Engineer: The target is a DUF4143 domain-containing protein from Mycobacteriaceae.

Target sequence: MSAPASAITPGASAAAAVADHLGRFTYRWTNESELQQAIWSVLQSRFVAERERALSRRDRPDFIVDVDGVSVALEVKVAGARNAVLRQLGRYAEHDIVDAIVLASSRRVLAGGIPAAIHGKPVLAIYLGGLL

Starting minibinder: SLKTFYKILKNALKLFESGIQPKPDWGYNFIKDLINSSVLKPSTRKELNAYIDELEKKGYLELLKKSKEDAVIQILKKIIKEVKKDVKEEKKKQ

Here is the predicted structure of the unmutated complex.
């Protein structure tokens, strides 16, 4: 259930729209490159998006998605420690161009441990389920 | 922009023709989201909504609720056709 109406922001709404769209599909993939390509194809069916846009020499989200002028950084993770992922998302959140963050993970444990905000920016984590 | 929206529709058609499958309850909501886009001319939006309402009255939307690929593609092609006409009309006025 969503938070009270006063907690809903344009960033939170945009992140939810991205996550909802991604969750409407079943993904088939054998490696990370195939999953990223499938997600790219799905994003392009609804949104204007960019792959691998460098925000700095160090920070390059898998995707930047435009949702009616609101920019969502989307990161896909199939492996990795939660703390390393959180540090990476934290770096993304420091950029003014990033209004919200979506983490899409094939790992249920990783998707379930992400805070709702980082540096005041909404964060939404979803589990994609993998091969079904 | 309408031209950008047209490109998104073509990408959506390409996605469904590629075999990536939506979950069973998806198709109707995806189509409704597209035809209610604010970039569409009001007359085109009204026409497309009437088309979908007619399909709903006749029970054809059960195919979309089952995510039958050909039903989704058929409706996307209808939407693309109408949007293409509007893109061409915008070009003539420039």
């Amino acid at each position: 259930m969503s938070a009270p109406a006063s907690a809903i922001t344009p960033g939170a709404s945009a992140a939810a729209a991205v996550a909802d769209h991604l969750g409407r599909f079943t993904y088939r993939w054998t490696n990370e490159s195939e999953l990223q390509q499938a997600i790219w194809s799905v994003l392009q069916s609804r949104f204007v998006a960019e792959r691998e846009r460098a925000l700095s020499r160090r920070d390059r989200p898998d995707f930047i998605v435009d949702v009616d002028g609101v920019s969502v950084a989307l990161e896909v993770k199939v492996a990795g420690a939660r703390n390393a992922v959180l540090r990476q998302l934290g770096r993304y959140a420091e950029h003014d161009i990033v209004d919200a963050i979506v983490l899409a993970s094939s790992r249920r444990v990783l998707a379930g441990g992400i805070p709702a905000a980082i540096h005041g920016k909404p964060v939404l984590a979803i589990y994609l389920g993998g091969l079904l | 922009s309408l031209k950008t929206f047209y490109k998104i529709l073509k990408n959506a058609l390409k996605l469904f023709e590629s075999g990536i499958q939506p979950k069973p309850d998806w198709g109707y909501n995806f189509i409704k989201d597209l035809i209610n886009s604010s970039v569409l001319k009001p007359s085109t939006r009204k026409e497309l909504n009437a088309y979908i309402d007619e399909l709903e009255k006749k029970g054809y939307l059960e195919l979309l609720k089952k995510s039958k690929e050909d039903a989704v593609i058929q409706i996307l092609k209808k939407i693309i056709k109408e949007v293409k006409k509007d893109v061409k009309e915008e070009k003539k006025k420039q």

All structures and outcomes here are computed rather than measured, with changes in binding reflecting how a structure prediction model rates each variant's interface.

What does L15I do in the binder's first helix?

Analyst: It is predicted to be very harmful. L15 nestles against the target's F25, S41 and V42, but with isoleucine the binder has no reliable placement. Isoleucine is just as hydrophobic but branches closer to the backbone, so shape probably matters here.

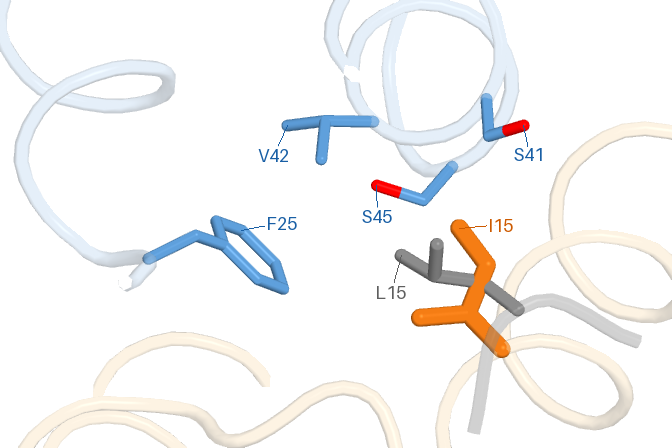
L15I near the target's F25, S41 and V42, with the old side chain gray, the new one orange and target residues blue. Throughout, dashed lines are the polar contacts of just the one model drawn; the text goes by what most predictions agree on, which may be fewer bonds.

Engineer: What about K23D, in the loop after that helix?

Analyst: The predicted effect is negative. The binder's K23 rests on the target's R24, shares a backbone hydrogen bond with it, and also bonds to the target's G23 backbone. Aspartate keeps the R24 contacts but loses the G23 bond, perhaps for lack of lysine's reach and donor group. A new contact between the binder's I20 and the target's F25 does not compensate.

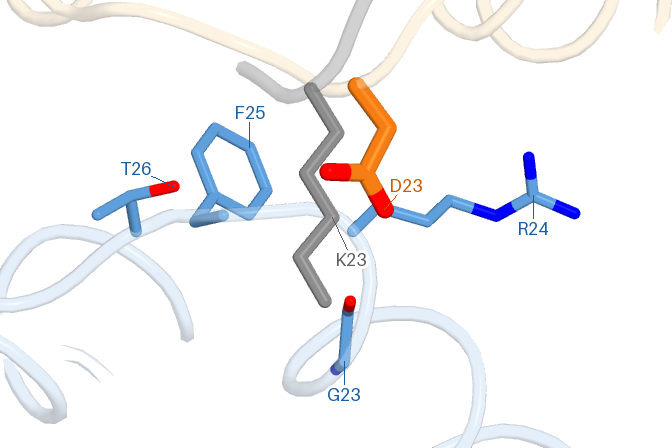
K23D beside the target's G23, R24 and F25.

Engineer: How does L15N fare?

Analyst: It underperforms badly in silico, with no dependable bound arrangement. Asparagine is near leucine in size, but its polar amide is probably a poor partner for the target's nonpolar F25 and V42.

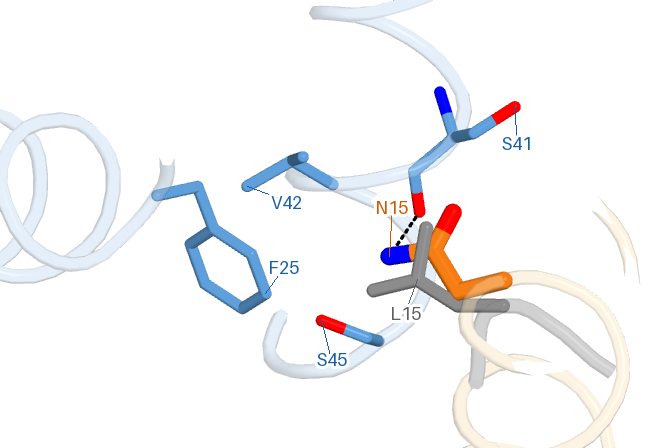
L15N with the target's F25, S41 and V42.

Engineer: And L15Q?

Analyst: This design is expected to be a much weaker binder. Leucine's packing again gives way to an uncertain pose, suggesting that extra reach does not make an amide suit this patch.

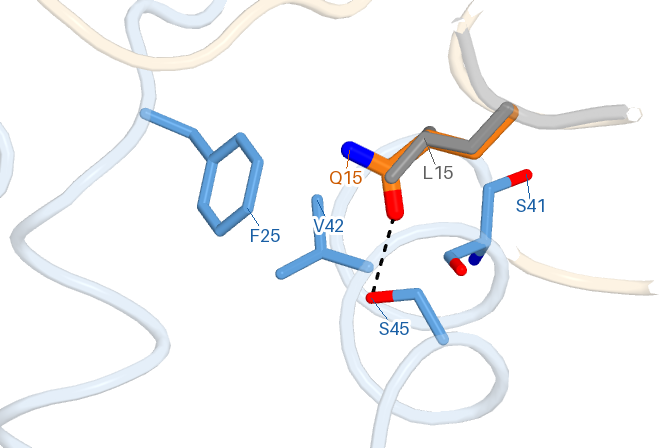
L15Q near the target's F25, S41 and V42.

Engineer: What happens with I8E, earlier in the first helix?

Analyst: It is expected to hurt greatly. I8 lies against the target's S45, R46 and F47, whereas the glutamate design cannot be placed with confidence. An acid could in principle pair with R46, but the site seems to favor nonpolar packing.

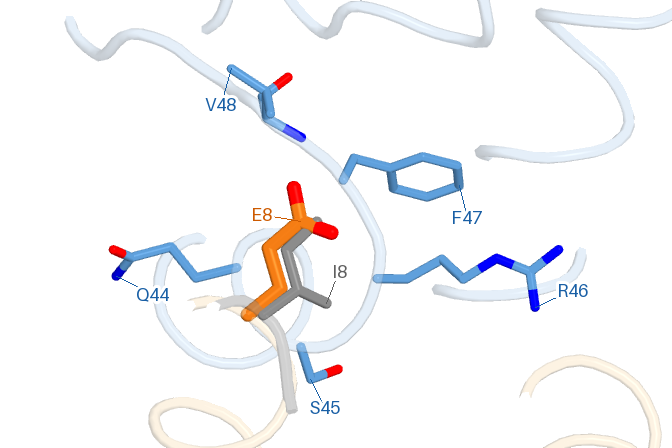
I8E overlaid on the earlier design's pose, near the target's S45, R46 and F47.

Engineer: What does P22V do in the binder's loop?

Analyst: It is predicted to be helpful, and this becomes the best design so far. Valine touches the target's F25, as proline did. The binder's I20 now reaches F25 too, and its K23 settles against the target's G23. Removing proline's backbone constraint may let the loop fit more closely.

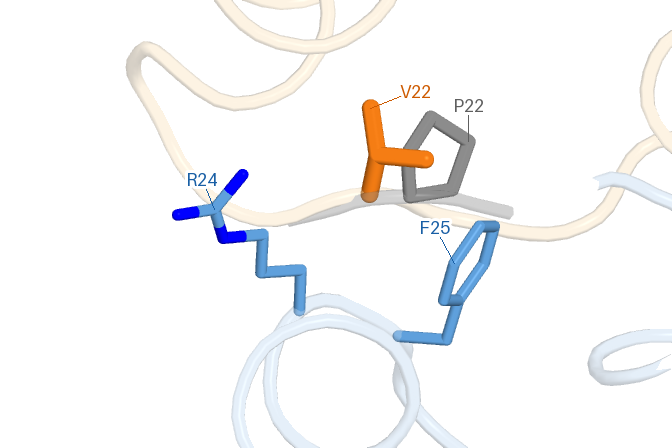
P22V beside the target's R24 and F25.

Engineer: With V22 in place, what about I8F, A12M and W26N together?

Analyst: The predicted effect is strongly negative, and no convincing pose emerges. Previously, I8 met the target's S45, R46 and F47, A12 touched its S45, and W26, in the binder's second helix, covered its H21, R24 and F25. The edits enlarge the first two side chains and make the third small and polar, so no single one can be blamed.

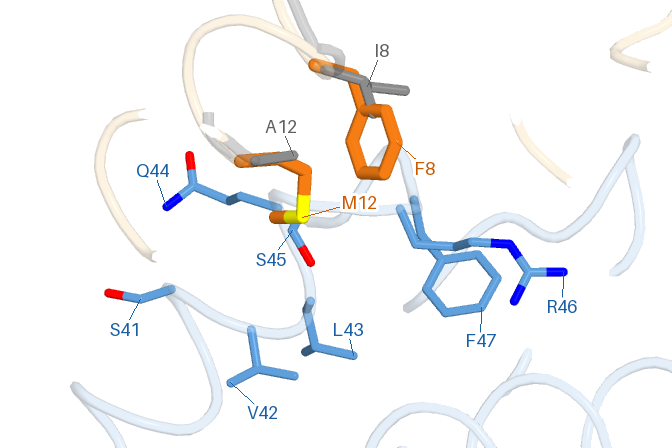
I8F and A12M overlaid on the earlier design's pose, near the target's S45, R46 and F47.

Engineer: And I8F alone?

Analyst: It underperforms the best design so far in silico, though it retains a pose. Phenylalanine keeps isoleucine's partners and adds the target's V48, but the binder's A12 loses the target's S45. The bulkier ring may hold the helix away. This milder setback suggests that A12M, W26N or both contributed to the previous result.

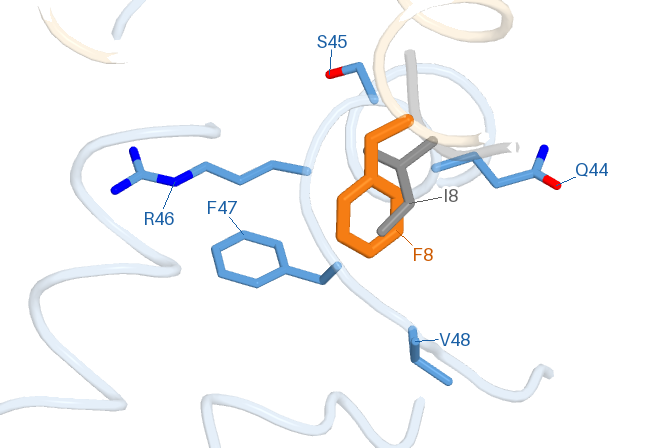
I8F with the target's S45, R46, F47 and V48.

Engineer: How about L15R?

Analyst: It is predicted to be very harmful. The binder no longer finds a well-defined position, plausibly because a long, charged side chain cannot reproduce leucine's compact fit against the target's F25, S41 and V42.

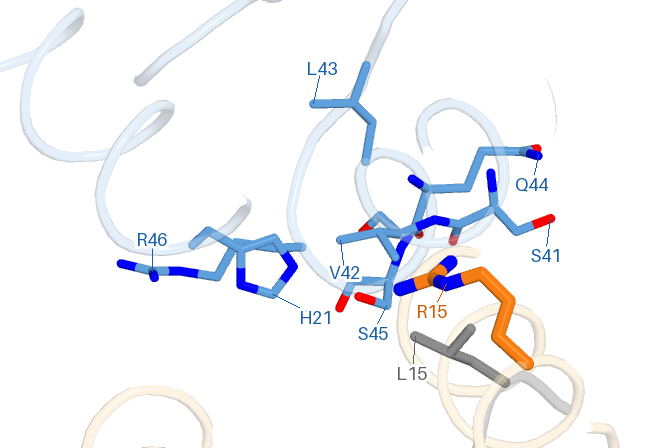
L15R overlaid on the earlier design's pose, near the target's S41, V42 and S45.

Engineer: What does K23Y do?

Analyst: It is expected to hurt. Lysine's hydrogen bonds and packing with the target's G23 and R24 disappear, and tyrosine makes no lasting contact. The binder's Q21 gains a backbone hydrogen bond to the target's T26, but not enough to offset this. As with aspartate, losing the G23 bond may be part of the cost.

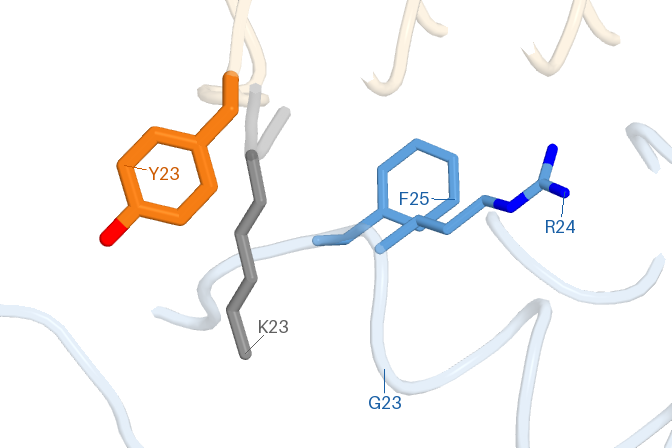
K23Y near the target's G23, R24 and F25.

Engineer: Suppose A12D, I20L and K23Y are combined?

Analyst: That design is expected to be a far weaker binder, with no trustworthy pose. It puts a charge where A12 met the target's S45, reshapes the loop side chain touching its F25, and removes the lysine that engaged its G23 and R24. K23Y alone was less damaging, so the other edits probably add to the harm, but their shares cannot be separated.

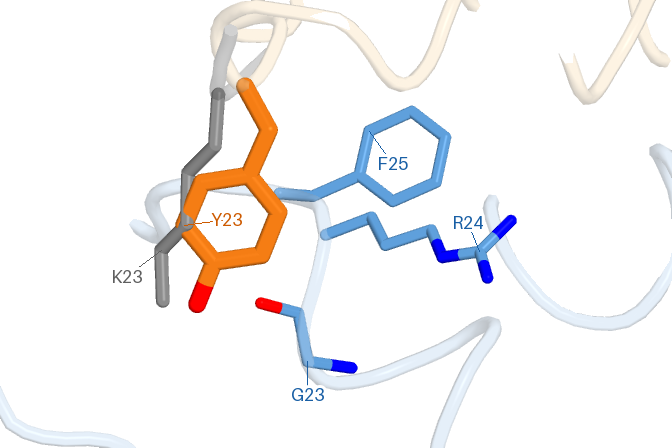
K23Y overlaid on the earlier design's pose, beside the target's G23, R24 and F25.

Engineer: What about L15Q now that the binder carries V22?

Analyst: The predicted effect is again strongly negative, and the placement is uncertain. The altered loop apparently cannot make up for losing leucine's contacts with the target's F25, S41 and V42.

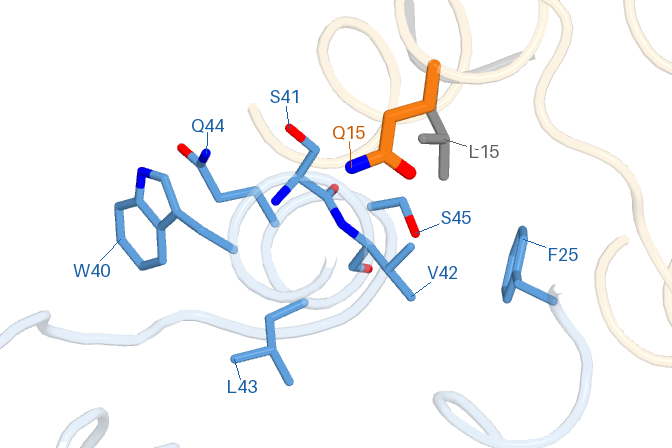
L15Q overlaid on the earlier design's pose, near the target's F25, S41 and V42.

Engineer: How do S18D, W26A and S38P fare together?

Analyst: They outperform in silico, and all three carry into the new best design so far. Binder positions 18, in the first helix, and 38, in a loop, have no persistent target contact before or after. A26 keeps the target's R24 but gives up tryptophan's contacts with H21 and F25. Meanwhile, the binder's K23 shifts its packing from the target's G23 to F25, and its F30 reaches the target's S45. Removing the large ring may let neighbors settle, but no edit can take sole credit.

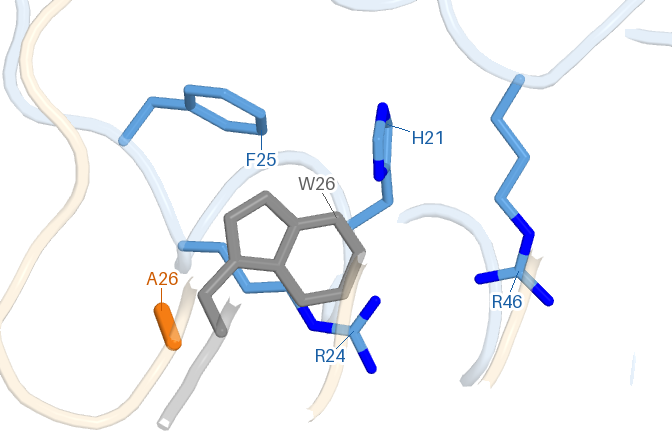
W26A with the target's H21, R24 and F25.

Engineer: From there, what does F30W do in the second helix?

Analyst: It is predicted to be harmless but no real gain, so F30 stays. Tryptophan keeps phenylalanine's contacts with the target's H21 and S45 and adds R24 and F25. The binder's D18 gains a hydrogen bond to the target's S41, and its I20 reaches the target's A38 and V42. However, the binder's F16 loses the target's F25, which may cancel those gains.

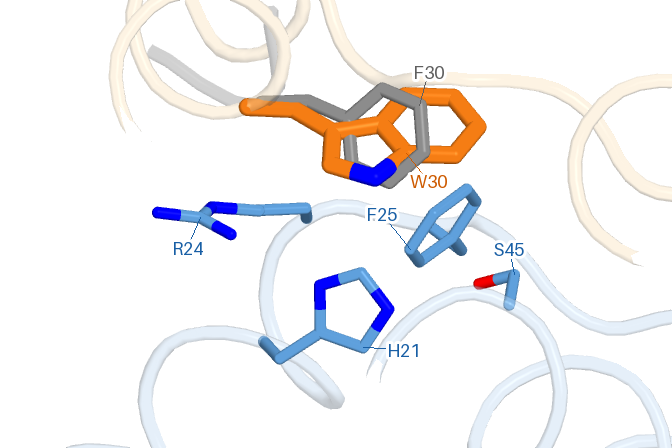
F30W among the target's H21, R24, F25 and S45.

Engineer: And D33E, further along that helix?

Analyst: It is expected to help, giving a new best design so far. Glutamate preserves aspartate's salt bridges to the target's R24 and R46 and its packing against R46. R24 also gains a hydrogen bond from the binder's N29 and contact with its F30. The longer acid may hold the arginines in positions that suit these neighbors.

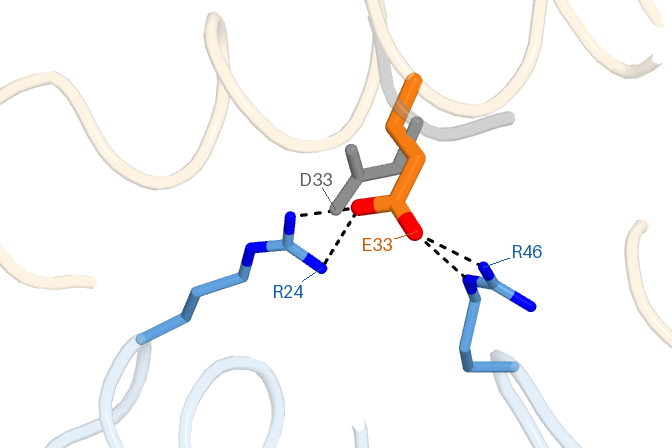
D33E with the target's R24 and R46.

Engineer: With E33 present, what does F30W do?

Analyst: Here it is predicted to be harmful. F30 lies against the target's H21, R24 and R46, and tryptophan trades R46 for F25. The binder's L15 gains the target's S45 and its I20 gains A38 and V42, but its F16 again loses F25. In both settings the larger ring seems to displace existing packing, and losing R46 may tip the balance here.

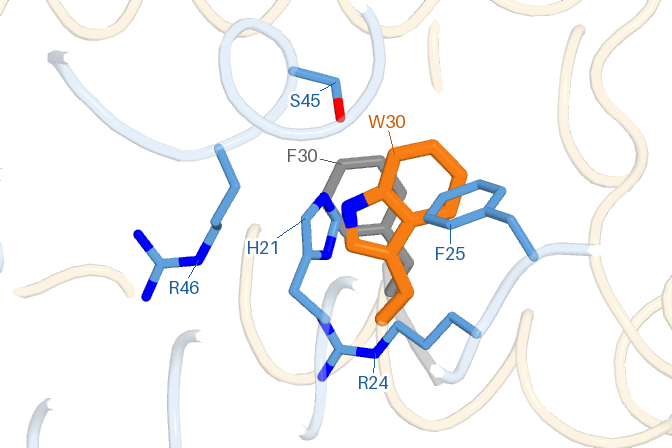
F30W among the target's H21, R24, F25 and R46.

Engineer: Which design is best overall?

Analyst: The one carrying S18D, P22V, W26A, D33E and S38P. It has a confidently modelled interface and is expected to be a much stronger binder than the start.

Its sequence is: SLKTFYKILKNALKLFEDGIQVKPDAGYNFIKELINSPVLKPSTRKELNAYIDELEKKGYLELLKKSKEDAVIQILKKIIKEVKKDVKEEKKKQ

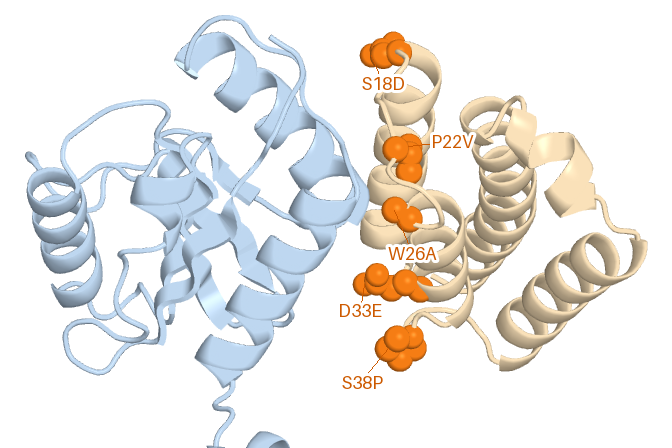
The whole final complex, with the target pale blue, the binder pale orange and side chains that differ from the start as orange spheres.

Engineer: What does this target want from a binder?

Analyst: The predictions favor well-fitted nonpolar side chains on the binder's first helix: leucine at 15 against the target's F25, S41 and V42, and isoleucine at 8 against its S45, R46 and F47. The binder's F16, I20 and V22 also gather around the target's F25, with valine preferred to proline at 22.

Around the target's R24, they favor lysine at binder position 23, which also bonds to the target's G23 backbone, phenylalanine at 30, and glutamate at 33 bridging R24 and R46. Alanine suits binder positions 12 and 26, though both were changed only alongside other edits.

They argue against polar, charged or differently branched replacements for L15, an acid or aromatic ring at 8, aspartate or tyrosine at 23, and tryptophan at 30 alongside E33. Extra bulk can add contacts while disturbing the fit of neighboring residues.